User: The target is a Gammaproteobacteria protein containing a Regulator of ribonuclease activity B domain.

Target sequence: MLGAKSMKSNNYERNVKVLEALQDAGSNVDKEHNIEHHFYCVSEESYQKLLELGRSAGYKIMFEGSADYGDGKMWQLDLVKSVKPSIDVLEAQTLELEAFAEKTESDYDGWGTEVEV

Starting antibody Fv, numbered sequentially along each chain: VH: EVQLQESGPSLVKPSQTLSLTCSVTGDSISRQRWSWIRKFPGNKLEYMGYIYKDISLLYHPSLKSRISITRDTSKNQYYLQLNSVTTEDTATYYCASIRDFVWGAGTTVTVSS VL: DIVLTQSPATLSVTPGDSVSLSCRASQSVRHGLHWYQQKSHESPRLLIKYISFRASGIPSRFSGSGSGTDFTLSINSVETEDFGMYFCQQRKNGVSTFGGGTKLEIK

Predicted structure:
Amino acid sequence: MLGAKSMKSNNYERNVKVLEALQDAGSNVDKEHNIEHHFYCVSEESYQKLLELGRSAGYKIMFEGSADYGDGKMWQLDLVKSVKPSIDVLEAQTLELEAFAEKTESDYDGWGTEVEV
Amino acid sequence: EVQLQESGPSLVKPSQTLSLTCSVTGDSISRQRWSWIRKFPGNKLEYMGYIYKDISLLYHPSLKSRISITRDTSKNQYYLQLNSVTTEDTATYYCASIRDFVWGAGTTVTVSS
Amino acid sequence: DIVLTQSPATLSVTPGDSVSLSCRASQSVRHGLHWYQQKSHESPRLLIKYISFRASGIPSRFSGSGSGTDFTLSINSVETEDFGMYFCQQRKNGVSTFGGGTKLEIK
């Protein structure tokens, strides 16, 4: 009993919905999927901190967006890890990544993946 | 620079399926999340859902059984299909990029017999 | 679901006045609060992204501020071209909700 964790993330309902969408699209959840977690950073400092945390936690880092021109710059990137998608795994990842977002003053914006048949 | 353009019918009869196309230029549709949004008479905006790769996420619970968002990477297009429409689906429909905040010009669809 | 409440519903002003439009979220949206202007028969025009970042081409008389659940769009010295509808948008996990809008109209 002690030490067991059964808490749900603030993203639980969304994780359920995205996992349902993945299965409805015909994906085989018994296969590994590259789960791509989306982030936004409003400063370069936040971006660099998030890169360091993500790498330390075993995520691959991808920069998918460019900074806007105009009155400010934004950084957009994915933290990617290969897992067999299940609600328990996705909850553990999203709890960890929301904590990363808090520590780095970044914004976590959900996840997606390609279908694996 | 990303540009989006909606196309499809302007008039659809009740109980039929509304099918819209969003044509994207300036970026590959595989590189980000792409959304559909509609504006009802009376200026209420409703986020319908998005697609990323082959996964669509349907936002509005009332749309879950009627909506499909799909893509064709070779045409750099993504699509909205809304089944069993009623007059309450009369709206201006927009496609939009999530990452770039770019909206199409919108297409007005009237559901009427 | 995150509800955005905009106030006032209508704001009547004379050109040259300075105004503030409110958007209140039912729970924290962190940085994910954006502002749009929409005039009749046009698509929404992004004004401000991520609370305070002006979109390209937006005049400096527009500014955004706030944090957590309370957000403000300010327009210093309203010009005649500024009349129309203003919406706030939040986005979490790629999914958005919109406020009901504030109509800015000539007094």

Advisor: Every structure and binding outcome here is predicted, and none is measured.

User: I only have budget for variants that improve binding. Does the first round, heavy Y52F/light R30Y, qualify?

Advisor: It doesn't; predicted binding goes down. Heavy F52 keeps the ring's packing but lacks the hydroxyl that hydrogen bonds to target E36. Light R30 forms salt bridges with target E102 and D107 and bonds to the backbone of A101 and S106, a patch that tyrosine only grazes. Either loss could contribute.

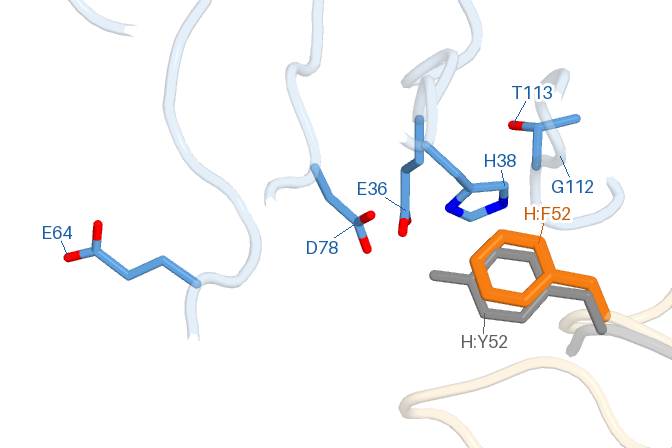
Heavy Y52F near target E36, H38 and G112, with the old side chain gray, the new one orange and target residues blue. Each close-up shows one of several predicted models, with close polar atoms joined by dashes; the text goes by what most predictions agree on, which may be fewer bonds.

User: In the model, does heavy Y50V/light R30Q tighten or loosen the complex?

Advisor: It loosens the modelled complex. Heavy V50 gives up a faint contact with target W111, while the uncharged light Q30 loses arginine's salt bridges and hydrogen bonds. The latter looks costlier, though this round can't separate them.

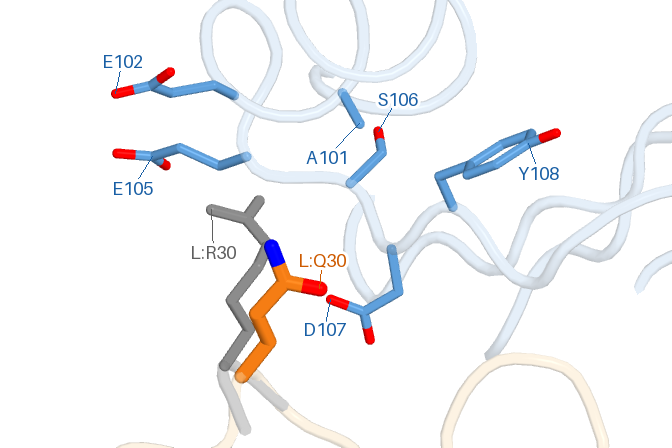
Light R30Q beside target E102, S106 and D107.

User: Is binding lost with heavy I29V?

Advisor: No, it's predicted to be preserved. Neither side chain at this CDR-H1 position makes steady contact with the target, so removing a methyl group probably matters little. The starting design remains the current lead.

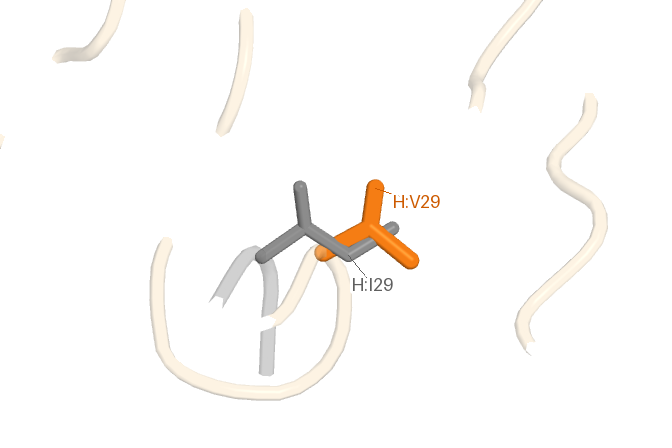
Heavy I29V, with no target residue near enough to draw.

User: Is light R30Y/V95Y harmful or helpful to the complex?

Advisor: Harmful, by prediction. In CDR-L3, light Y95 rests against target R14 as valine does. In CDR-L1, light Y30 only brushes target D107, so losing arginine's polar network is the likelier cause.

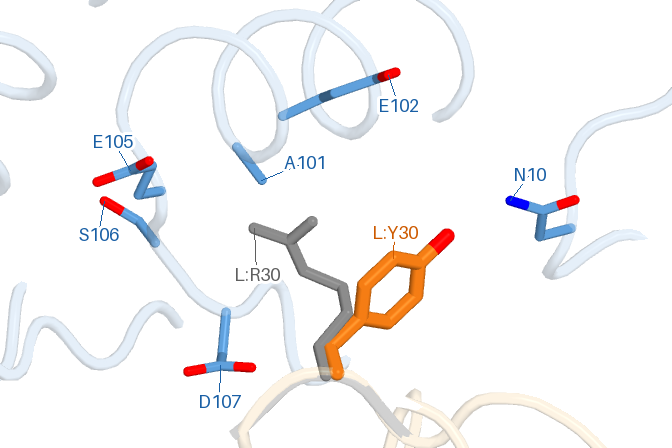
Light R30Y near target E102, S106 and D107.

User: Is the heavy K53H variant a weaker or stronger partner for the target?

Advisor: Stronger, the model suggests, and it becomes the current lead. This CDR-H2 lysine forms salt bridges with target E36 and E114. Histidine instead hydrogen bonds to E36 and lies against both T113 and E114, while heavy I55 gains contact with target V115. A snugger fit may outweigh the lost charge pairing.

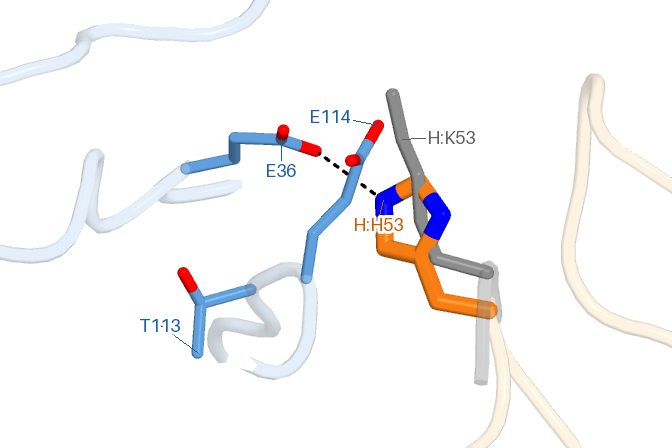
Heavy K53H with target E36, T113 and E114.

User: Would heavy R33G/light G32S likely compromise the binder's hold?

Advisor: Yes, the predicted hold is far weaker. Heavy R33 in CDR-H1 leans on target H38 and grips D109 through a salt bridge and a bond to its backbone. Glycine does none of this, and light N93 also loses its D109 contacts. Light position 32 makes no steady contact either way, which points to the arginine without proving it.

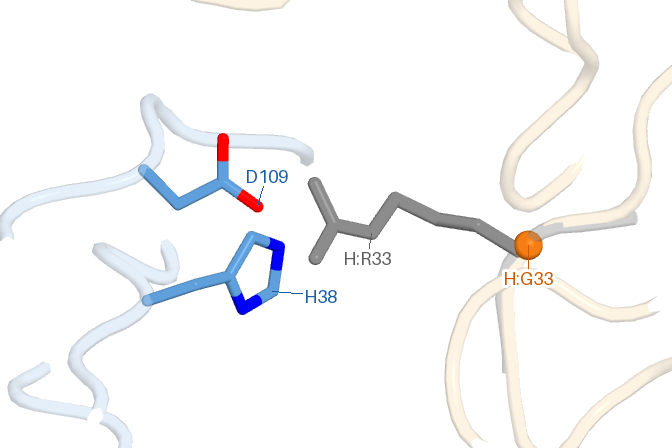
Heavy R33G beside target H38 and D109.

User: Does light A55M/G94T earn a place in my budget?

Advisor: It doesn't; computed binding falls. Light M55 adds a contact with target Y69, and light T94 trades a backbone bond to target D109 for a hydrogen bond and packing with R14. However, light N93 loses contacts with target D109 and G110, and heavy R33 sits near the like-charged target R14. Those costs may exceed the gains.

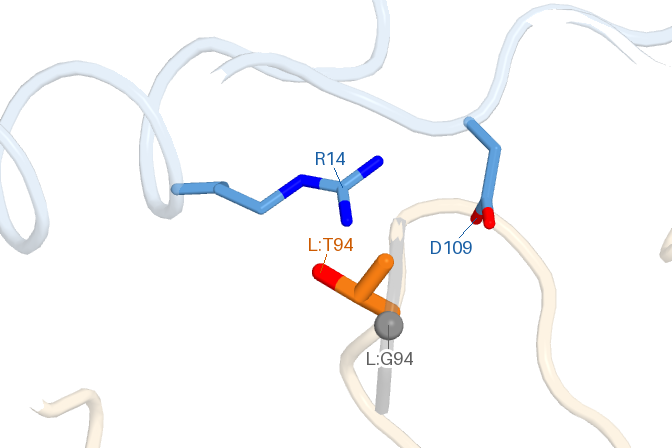
Light G94T with target R14 and D109.

User: Does heavy Y52N/light R30H tighten or loosen the modelled complex?

Advisor: It loosens the modelled complex greatly. Heavy N52 hydrogen bonds to target H38 but gives up tyrosine's bond to E36 and its packing against H38 and G112. Light H30 hydrogen bonds to target D107, without arginine's salt bridge or reach to the backbone. Weakening separate patches together may explain the large drop.

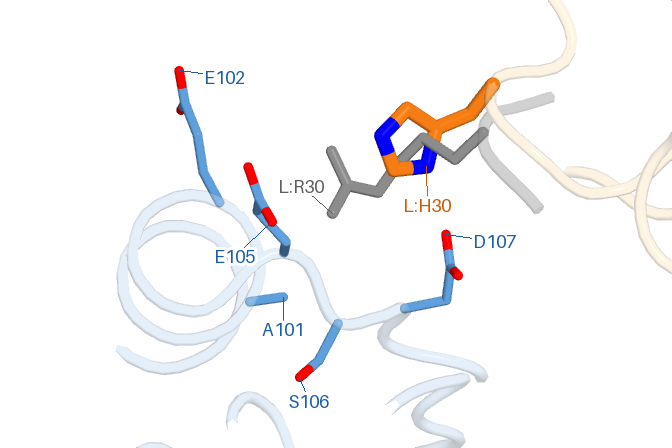
Light R30H near target A101, S106 and D107.

User: Is binding lost with light N93T?

Advisor: Yes, predicted binding declines. Light N93 nestles among target R14, D109 and G110, with hydrogen bonds to N11, D109 and G110. Threonine offers only a backbone bond to target R14. Its short, branched side chain seems a poor substitute for an amide here.

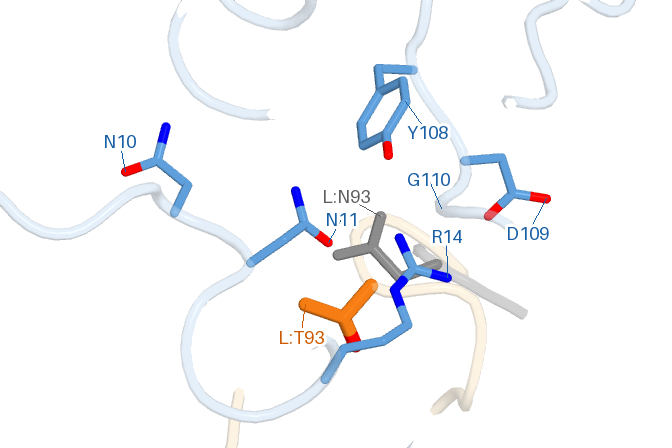
Light N93T among target N11, R14, D109 and G110.

User: Is light Y50S/G94Q harmful or helpful?

Advisor: Harmful, in the model. Light Y50 in CDR-L2 covers target Y40 and M74, whereas the small serine scarcely reaches M74. Light Q94 exchanges the backbone bond to target D109 for contact with R14. Lost hydrophobic packing is a plausible cause, but neither mutation is tested alone.

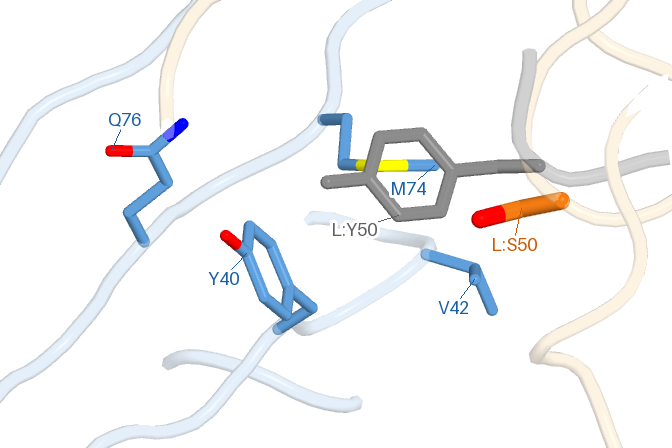
Light Y50S facing target Y40, V42 and M74.

User: Is the light G94F variant a weaker or stronger partner?

Advisor: Apparently neither, going by the prediction. The ring settles against target R14 and K17, perhaps offsetting the bonds to target D109 lost from light positions 93 and 94. Heavy R33 again nears target R14, so neither that approach nor losing glycine is necessarily damaging. The current lead still carries only heavy K53H.

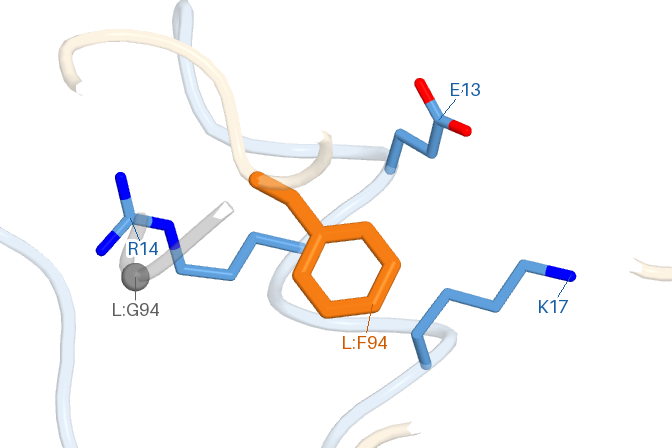
Light G94F near target E13, R14 and K17, with the old binder laid onto the new pose.

User: Would light R30Q/G94T likely compromise the hold on the target?

Advisor: Yes, severely, according to the model. Light Q30 loses the salt bridge to target D107 and the bonds to the nearby backbone. Light T94 touches target R14, but both it and light N93 lose their bonds to target D109. The drop is larger than in the other rounds containing either mutation, so both may contribute.

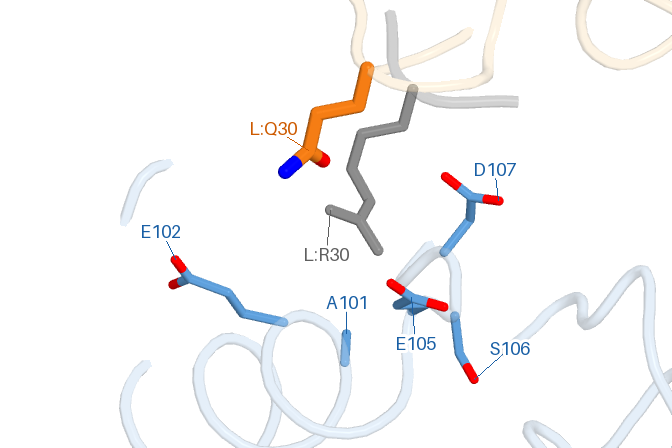
Light R30Q alongside target A101, S106 and D107.

User: On the same budget, does heavy I55V/light F53M qualify?

Advisor: It qualifies; predicted binding goes up, and both mutations join the current lead. Heavy V55 keeps target A21 and L22 but lets go of T113 and V115. Light M53 keeps target V42, G72 and K73 but leaves M74. Elsewhere, heavy R99 gains a backbone bond to target Q76, and light Y50 reaches target V42. Slimmer side chains may let the interface settle, though their own contacts don't explain the gain.

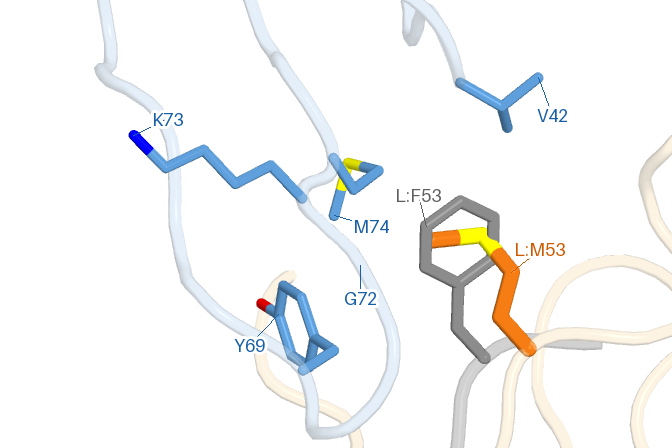
Light F53M against target V42, G72, K73 and M74.

User: Does heavy L57V tighten or loosen the complex?

Advisor: Neither; the modelled complex holds about as well, so the current lead keeps leucine. Both residues lie against target K17 and V18, suggesting that either aliphatic side chain suits this helix face.

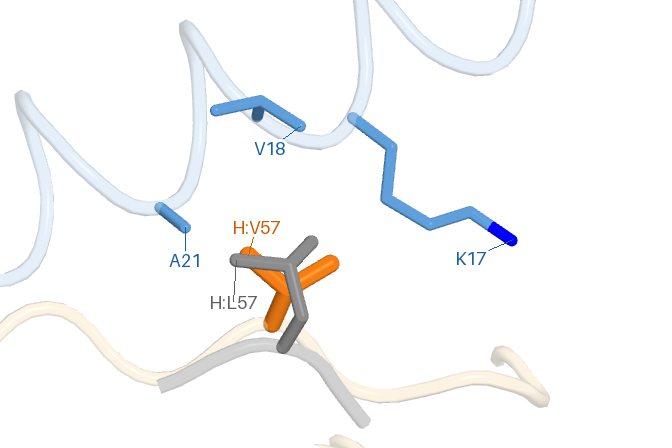
Heavy L57V next to target K17, V18 and A21.

User: Is binding lost with light R30N?

Advisor: Yes, it is expected to decline. Asparagine makes no steady contact, forfeiting the salt bridges to target E102 and D107 and the bonds to A101 and S106. This round isolates the position, supporting the idea that this acidic patch needs a long, positive side chain.

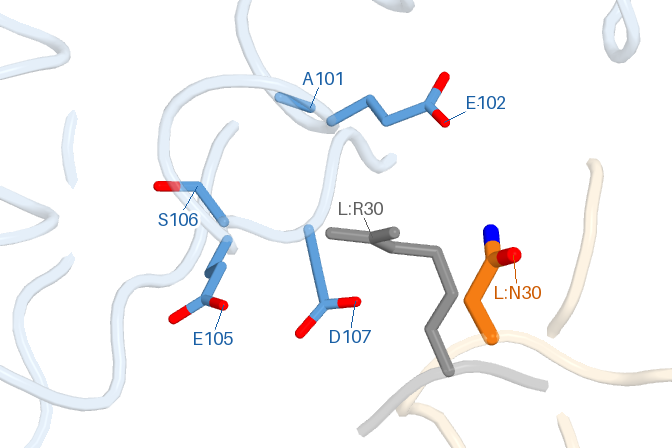
Light R30N near target A101, E102, S106 and D107.

User: Is heavy S56A/light V95E harmful or helpful?

Advisor: Helpful, by prediction, and the current lead takes both. Light E95 keeps valine's packing against target R14 and adds salt bridges to R14 and K17. Heavy L58 gains a backbone bond to target K17, although light G94 and heavy R99 lose theirs to target D109 and Q76. Heavy position 56 only skims target A21 either way, so charge pairing is the likely, though unproven, explanation.

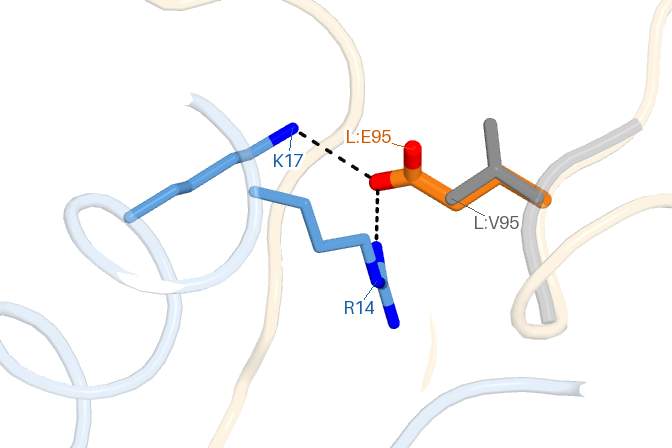
Light V95E with target R14 and K17.

User: Is the heavy Y52Q variant a weaker or stronger partner?

Advisor: Apparently neither, in the model, so tyrosine stays. Glutamine keeps the hydrogen bond to target E36 and the contact with G112, and a new bond to H38 may compensate for lost ring packing. The earlier phenylalanine and asparagine both lack that E36 bond, but each comes paired with a light R30 mutation.

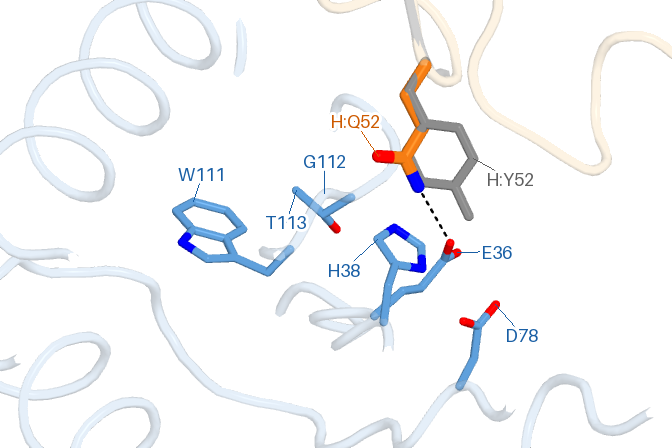
Heavy Y52Q beside target E36, H38 and G112.

User: Which design is best overall?

Advisor: The one with heavy K53H/I55V/S56A and light F53M/V95E. It is predicted to bind far better than the start, and its interface is modelled with confidence.

Final sequence: VH: EVQLQESGPSLVKPSQTLSLTCSVTGDSISRQRWSWIRKFPGNKLEYMGYIYHDVALLYHPSLKSRISITRDTSKNQYYLQLNSVTTEDTATYYCASIRDFVWGAGTTVTVSS VL: DIVLTQSPATLSVTPGDSVSLSCRASQSVRHGLHWYQQKSHESPRLLIKYISMRASGIPSRFSGSGSGTDFTLSINSVETEDFGMYFCQQRKNGESTFGGGTKLEIK

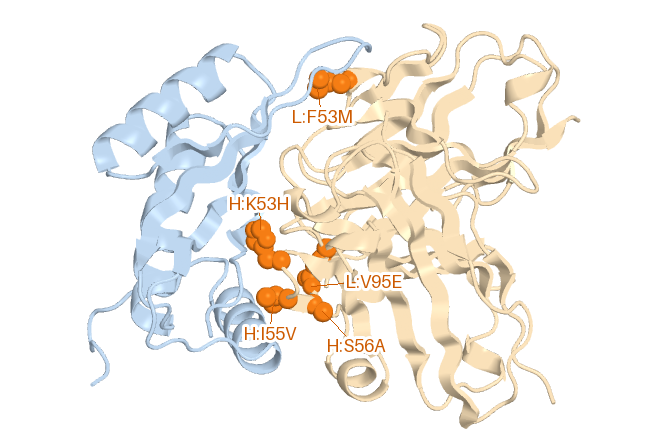
The whole final complex, with the target pale blue, the binder pale orange and side chains that differ from the start as orange spheres.

User: What does this target want from a binder?

Advisor: The predictions favor matching charge patch by patch: light R30 for target E102 and D107, heavy R33 for target D109, and light E95 for target R14 and K17. They also favor well-placed hydrogen bonders, with light N93 at target N11, D109 and G110, and heavy H53 plus heavy Y52 or Q52 at target E36.

Modest hydrophobic side chains appear sufficient at heavy 55 and 57, along the target helix from K17 to L22, and at light 53 by target V42. Light Y50 supplies a ring for target Y40 and M74.

The predictions argue most directly against neutral replacements for light R30 and against light N93T. On evidence from paired mutations, they also discourage stripping heavy R33 or light Y50, and putting threonine or glutamine at light 94, where phenylalanine is tolerated.